# Minibinder variants against YtcD

The target was the putative HTH-type transcriptional regulator YtcD.

Target sequence: MTDDLSAWSRAQIAEIVSDDMVENCPVRDVLNQVAGKWSTLLLMALSSGPMRFAELKRMTPDISQRMLTKTLRDLNRDGYITRTVFPTKPPKVVYDLTATGRSFLEPFSLLVAWAKDNHRQIRDARIEFDRAESDMVS

Starting binder sequence: SPEFPPLPAAEYKRLIRIHEAFQDSLAPLIREAKEEGDTDSYNTYKQMYRIAGTIIKNAKVKLAAVEAQ

Backbone model:
Amino acid sequence: MTDDLSAWSRAQIAEIVSDDMVENCPVRDVLNQVAGKWSTLLLMALSSGPMRFAELKRMTPDISQRMLTKTLRDLNRDGYITRTVFPTKPPKVVYDLTATGRSFLEPFSLLVAWAKDNHRQIRDARIEFDRAESDMVS
Amino acid sequence: SPEFPPLPAAEYKRLIRIHEAFQDSLAPLIREAKEEGDTDSYNTYKQMYRIAGTIIKNAKVKLAAVEAQ
Repeated sequence: MTDDLSAWSRAQIAEIVSDDMVENCPVRDVLNQVAGKWSTLLLMALSSGPMRFAELKRMTPDISQRMLTKTLRDLNRDGYITRTVFPTKPPKVVYDLTATGRSFLEPFSLLVAWAKDNHRQIRDARIEFDRAESDMVS
Repeated sequence: SPEFPPLPAAEYKRLIRIHEAFQDSLAPLIREAKEEGDTDSYNTYKQMYRIAGTIIKNAKVKLAAVEAQ
């Protein structure tokens, strides 16, 4: 039995984009996680080659060991990095970017460039809004 | 090691270009965050800038090694 998505009614499409679909949207979860401060720093740190935990900690000294462990687990779980255990004595654990993880860097650099170009306008708008709101309260 | 071969030269060149663009964009953001007293943004942008510098340095070394082969 074949599914023909081109034959979906307007009502079926509206149900898909309902509040339930928005709450369970995997794309929203990706944007929230990948845009996190530590996630972006670790993806950048791994971009020139694989690293062990101690090497990552040295590149991001402000991250706690607990947060580094959690962030690496989350990135591995979502397929942005691999975690490989080599059977040496003691075992050697190495983290590396996947193709998906590598593909994040260029879009993110464009977002930072956008922030640079727009930061002053956003700041000025916030100042004007806060000034107007303060006048209304007083 | 053979488990982790070097990247192609073109990929190191791409990484350098991307991370230089990061630093160019971050420099004015760092300055403005410092002037505004926005400590959280300032610290975050500095960390990104520092990591980008390390990646550029390491990628240039690896690129030179690959091109010498």

Every structure and outcome here reflects how a computational model saw the interface, and none was measured in a lab.

## Design 1: Ser25 to Asp, Leu29 to Gln

The starting binder served as the first reference. In its first helix, Ser25 lay against target Val112, Ala113 and Lys116, and Leu29 against target Lys116 and His119. With both changes, computed binding went down. Asp25 formed a salt bridge to target Lys116 but left Val112, while Gln29 left target His119. Lost packing may have outweighed the charge pair, though neither change can be blamed alone.

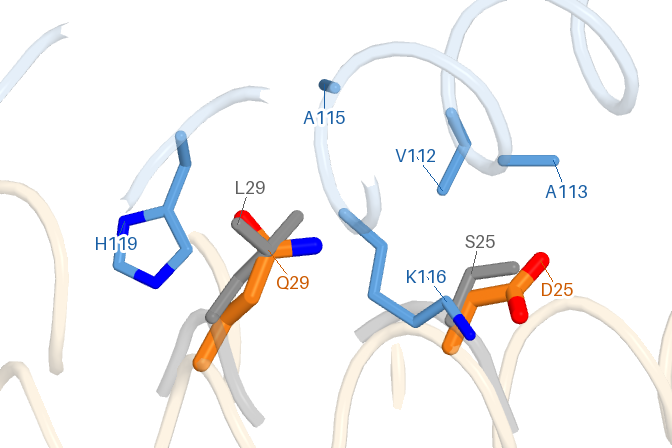
Ser25 to Asp and Leu29 to Gln (old side chains gray, new ones orange), with target Val112, Lys116 and His119 in blue. Dashes in these pictures mark polar contacts in a single prediction; a bond that most other predictions lack is treated as absent in the text.

## Design 2: Leu29 to Phe

Binder Leu29, beside target Lys116 and His119, became aromatic. Predicted affinity decreased sharply. Phe29 kept both partners and added target Ala115, but binder Ile18 and Leu26 lost target Leu105 and Val112, respectively. The ring may have displaced the helix.

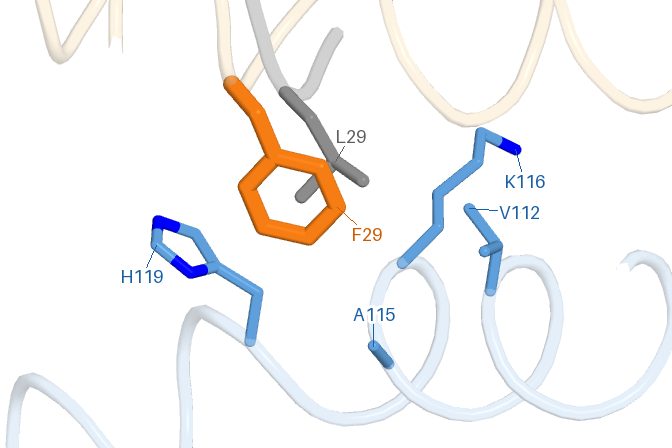
Leu29 to Phe, with target Ala115, Lys116 and His119.

## Design 3: Phe22 to Arg

Phe22, in the binder's first helix, nestled among target Met44, Phe108, Ser109 and Val112. Arginine made a much poorer predicted binder. It hydrogen-bonded to target Ser109 but lost Val112, and this largely nonpolar patch probably disfavored a charge.

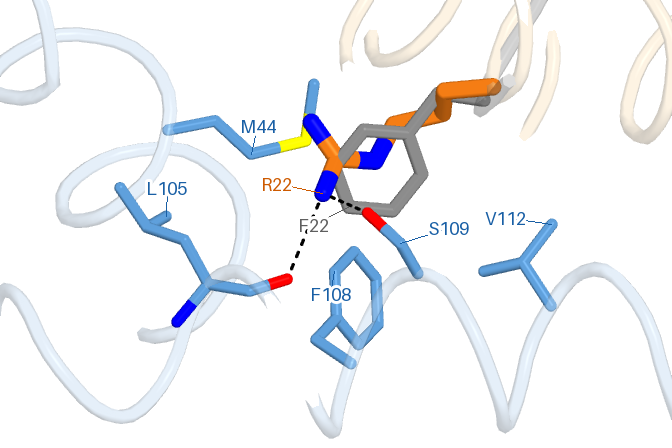
Phe22 to Arg, among target Met44, Phe108, Ser109 and Val112.

## Design 4: Ala52 to Trp

Ala52, in the binder's second helix, only grazed target Met44. With tryptophan, the modelled interface deteriorated. Trp52 reached target Leu41 and Met44, but binder Phe22 lost target Met44, and binder Ile18 lost target Leu105 and Glu106. The added bulk seemed to disturb first-helix packing.

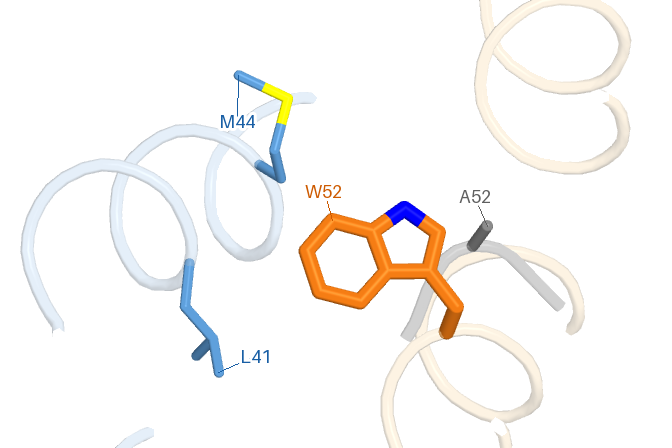
Ala52 to Trp, beside target Leu41 and Met44.

## Design 5: Ser25 to Thr

Binder Ser25, against target Val112, Ala113 and Lys116, gained a methyl group. Computed binding went down steeply. The model could not place the binder reliably, so no contacts explain the result. A branched side chain may have fitted badly in a tight space.

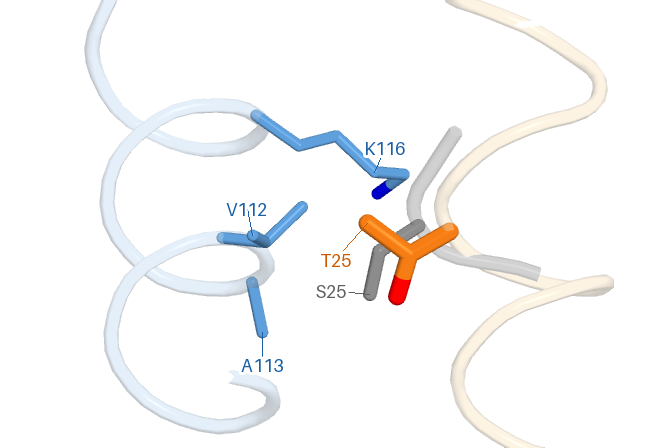
Ser25 to Thr, with target Val112, Ala113 and Lys116.

## Design 6: Lys62 to Ser

Lys62, late in the binder's second helix, hydrogen-bonded to the backbone of target Ser48. Predicted affinity held about level with serine, and the reference stayed. Ser62 had no lasting target contact, suggesting that the bond was dispensable.

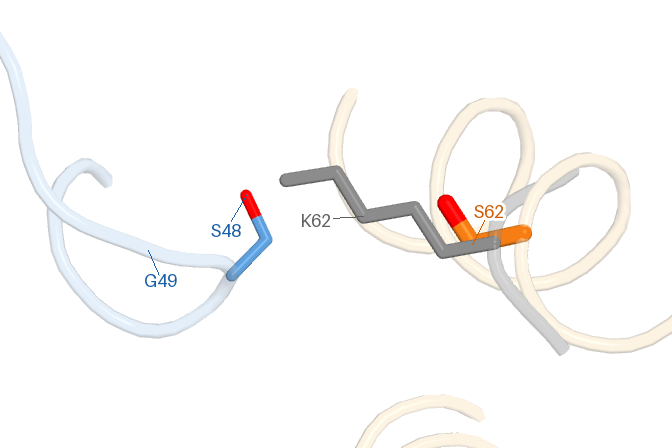
Lys62 to Ser, near target Ser48 and Gly49.

## Design 7: Arg50 to Leu, Ile55 to Met

In the binder's second helix, Arg50 had no regular target partner, while Ile55 touched target Met44, Ala45 and Ser48. This design was a better predicted binder and became the reference. Leu50 stayed off the interface, and Met55 traded target Ser48 for Met59. Binder Glu11, His19 and Glu32 gained contacts with target Arg102, Ser47 and Arg123, respectively. Flexible methionine may have suited the nonpolar surface, but neither change was tested alone.

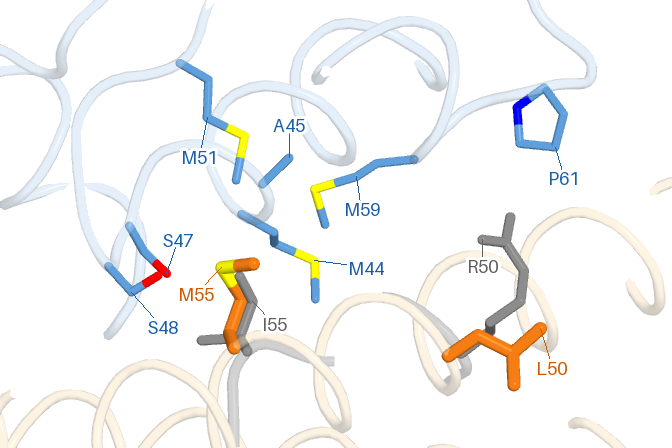
Arg50 to Leu and Ile55 to Met, with target Met44, Ala45, Ser48 and Met59.

## Design 8: His19 to Tyr

His19, in the binder's first helix, hydrogen-bonded to target Ser47. With tyrosine, computed binding went down. Tyr19 leaned on target Met44 and bonded to its backbone, while the binder shifted and its Phe4 lost target Phe86 and Asp96. The longer side chain probably did not fit the earlier pose.

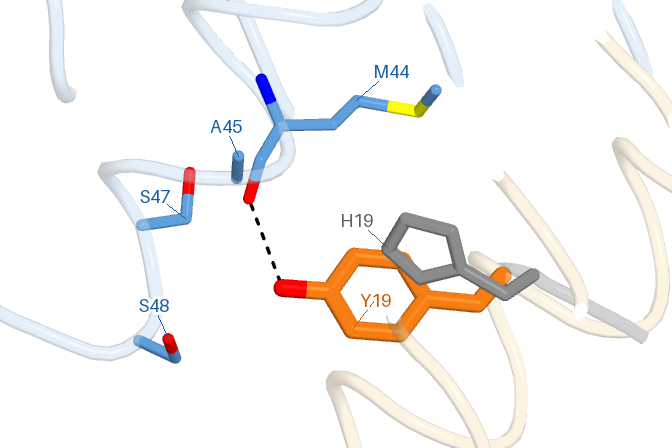
His19 to Tyr, with the old binder overlaid on the new pose near target Met44 and Ser47.

## Design 9: Ser25 to Arg

In the reference, binder Ser25 touched target Val112 and Lys116. The modelled interface deteriorated badly with arginine. Arg25 bonded to the backbone of target Ser109 and met Ala113 and Lys116, but lost Val112. As with aspartate and threonine, there may have been too little room.

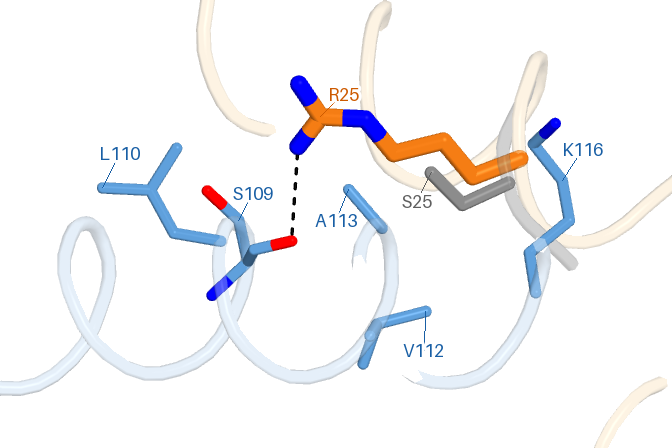
Ser25 to Arg, alongside target Ser109, Val112, Ala113 and Lys116.

## Design 10: Phe22 to Leu

Binder Phe22 still contacted target Met44, Phe108, Ser109 and Val112. With leucine, predicted affinity increased, making this the reference. Leu22 kept those partners except Met44, and binder Met55 moved from target Met44, Ala45 and Met59 to Ser47 and Ser48. A smaller side chain that remained nonpolar probably settled in more easily.

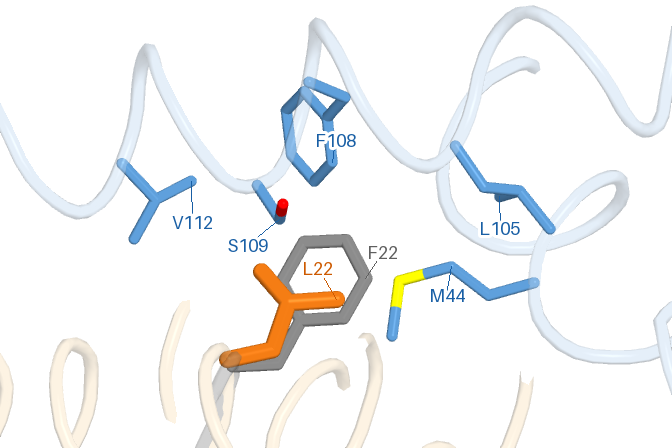
Phe22 to Leu, among target Met44, Phe108, Ser109 and Val112.

## Design 11: Glu11 to Ser, Asn58 to Val

Binder Glu11 (first helix) brushed target Arg102, and binder Asn58 (second helix) brushed target Ser48. Computed binding was about the same, and neither change was kept. Ser11 lost its contact while Val58 rested on target Ser48. Both positions may have been peripheral, or their effects cancelled.

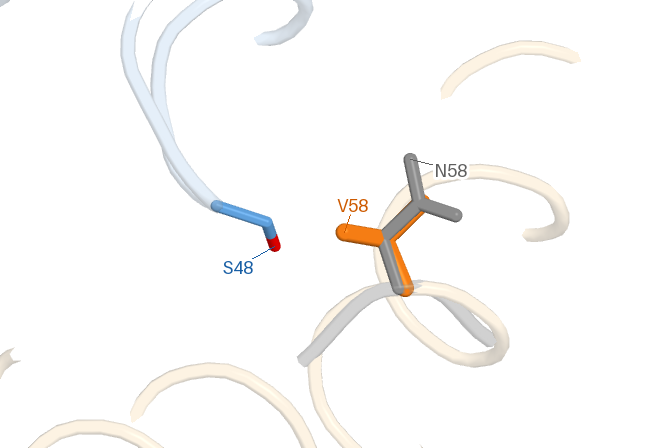
Asn58 to Val, beside target Ser48.

## Design 12: Ala59 to Leu

Ala59, in the binder's second helix, scarcely reached target Ser48. The modelled interface improved with leucine, and this design became the reference. Leu59 sat against target Ser48, and binder Met55 regained target Met44, Ala45 and Met59. The longer side chain plausibly filled a gap and steadied its neighbor.

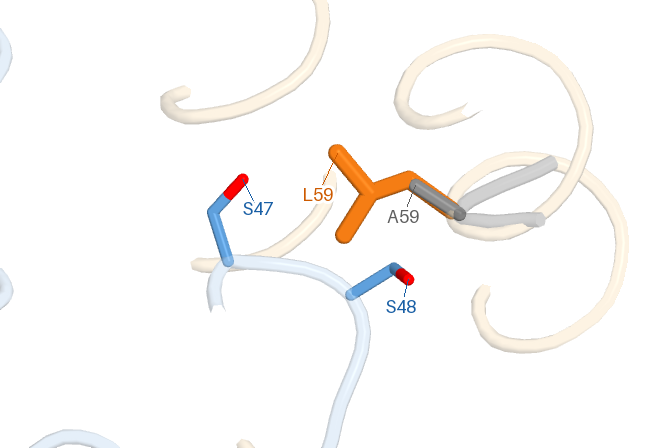
Ala59 to Leu, next to target Ser47 and Ser48.

## Design 13: Thr44 to Trp

Thr44, in the binder's second helix, touched and hydrogen-bonded to target Lys37. Tryptophan gave a comparable predicted binder and was not kept. It contacted target Lys37 and Leu41 and bonded to the former's backbone. This site apparently accepted bulk without rewarding it.

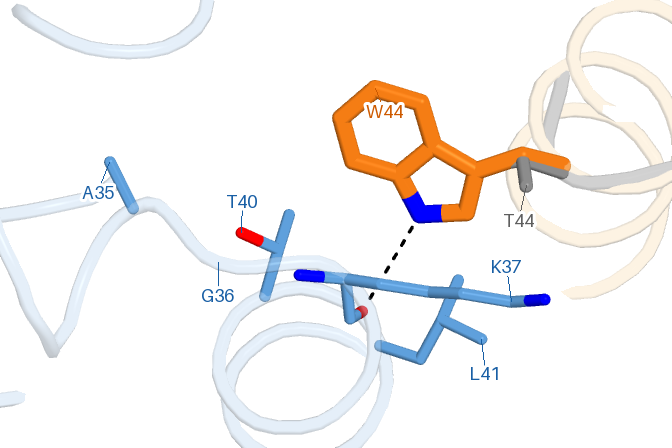
Thr44 to Trp, with target Lys37, Thr40 and Leu41.

## Design 14: Met48 to Lys

Met48, in the binder's second helix, lay across target Leu41, Met44 and Phe108. Predicted affinity hardly moved with lysine, so the reference stood. Lys48 lost target Leu41 but kept Met44 and Phe108, perhaps because its long hydrocarbon stem stood in for methionine.

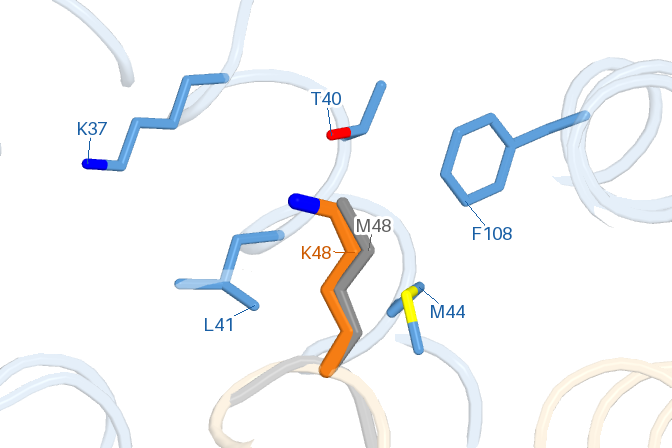
Met48 to Lys, near target Leu41, Met44 and Phe108.

## Design 15: Glu11 to Gln

Binder Glu11 now rested against target Arg102. Removing its charge left computed binding essentially unchanged, and the change was dropped. Gln11 only skimmed that arginine, suggesting that neither the charge nor the contact mattered much.

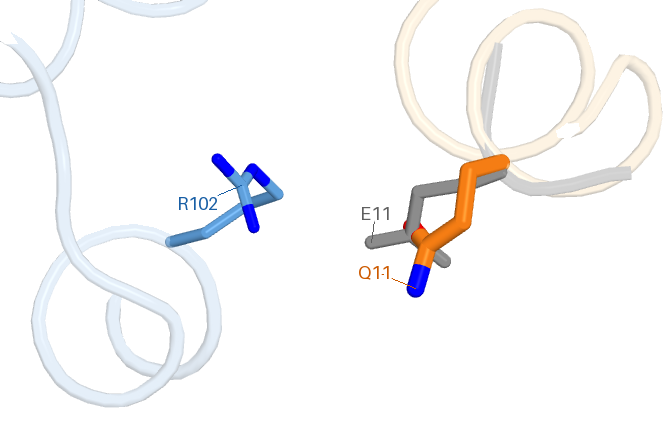
Glu11 to Gln, beside target Arg102.

## Design 16: Leu29 to Asp

Binder Leu29 contacted target Ala115, Lys116 and His119. Aspartate produced a poorer predicted binder. It lost target Ala115 and hardly reached Lys116 or His119. Despite the nearby positive charge, it was probably too short and polar to replace leucine.

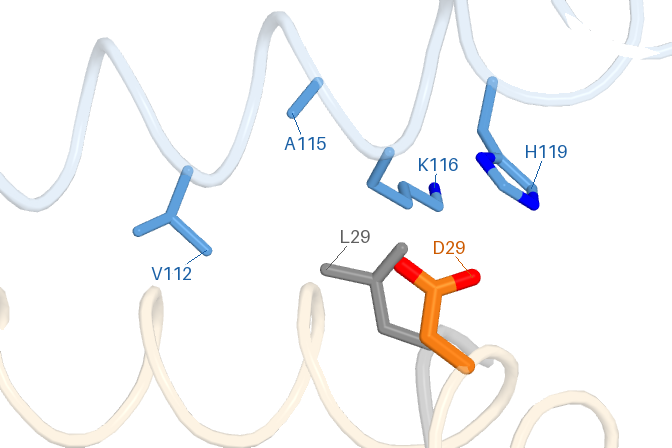
Leu29 to Asp, with target Ala115, Lys116 and His119.

## Design 17: Ala52 to Leu

Binder Ala52 still made only glancing contact with target Met44. With leucine, predicted affinity decreased greatly. Leu52 pressed against that methionine, while binder Leu7 lost target Arg102. The contacts do not explain so large a drop, but together with the tryptophan result it suggested a preference for a small residue.

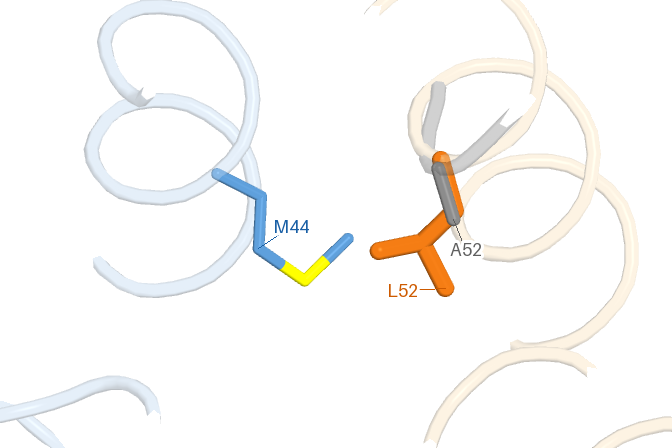
Ala52 to Leu, next to target Met44.

## Design 18: Ile51 to Lys, Met55 to Leu

In the binder's second helix, Ile51 and Met55 both touched target Met44, Ala45 and Met59. The former also met target Leu41, and the latter target Ser47 and Ser48. The modelled interface deteriorated severely. Lys51 made only a hydrogen bond to the backbone of target Met59, while Leu55 kept its nonpolar partners but lost the serines. Lost packing at binder position 51 was the likelier cause, though the changes were not separated.

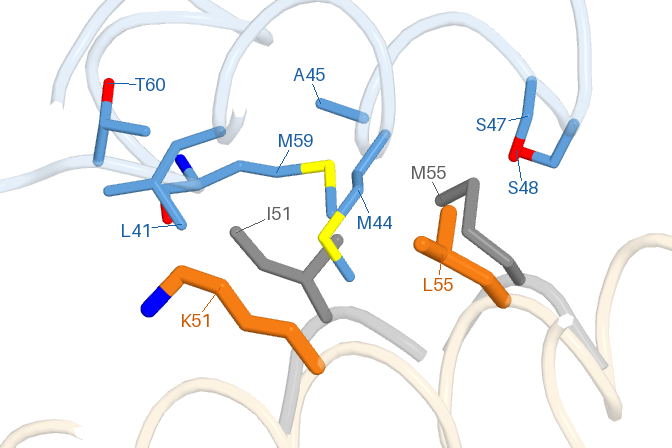
Ile51 to Lys and Met55 to Leu, with target Leu41, Met44, Ala45 and Met59.

## Overall best and target preferences

Design 12 ranked best and was a far better predicted binder than the start, with a confidently modelled interface. It carried Phe22 to Leu, Arg50 to Leu, Ile55 to Met and Ala59 to Leu.

Final binder sequence: SPEFPPLPAAEYKRLIRIHEALQDSLAPLIREAKEEGDTDSYNTYKQMYLIAGTMIKNLKVKLAAVEAQ

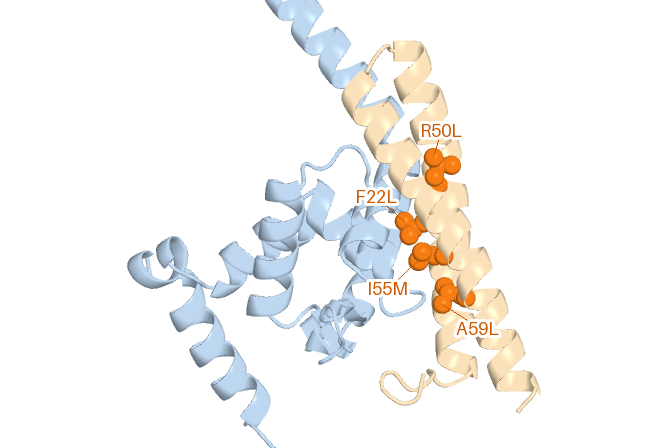
The final complex, with the target pale blue, the binder pale orange and side chains that differ from the start as orange spheres.

The predictions favored a nonpolar core of moderately sized side chains. Binder Leu22 covered target Phe108 and Val112, and binder Leu29 covered target Ala115, Lys116 and His119. On the binder's second helix, Ile51 and Met55 shared target Met44, Ala45 and Met59, while binder Leu59 extended the packing to target Ser48.

Around this core, binder His19 hydrogen-bonded to target Ser47 and was preferred over tyrosine. Binder Phe4 lay against target Phe86 and Val94, and binder Arg14, Glu32 and Glu36 paired with target Glu106, Arg120 and Arg123, although these positions were never varied. Binder positions 11, 44, 48, 58 and 62 tolerated the changes tried.

The predictions also favored keeping binder Ser25 and Ala52 small. They disfavored arginine at binder position 22, aromatic or acidic residues at 29, and probably lysine at 51. New polar bonds generally did not make up for lost nonpolar packing in the core.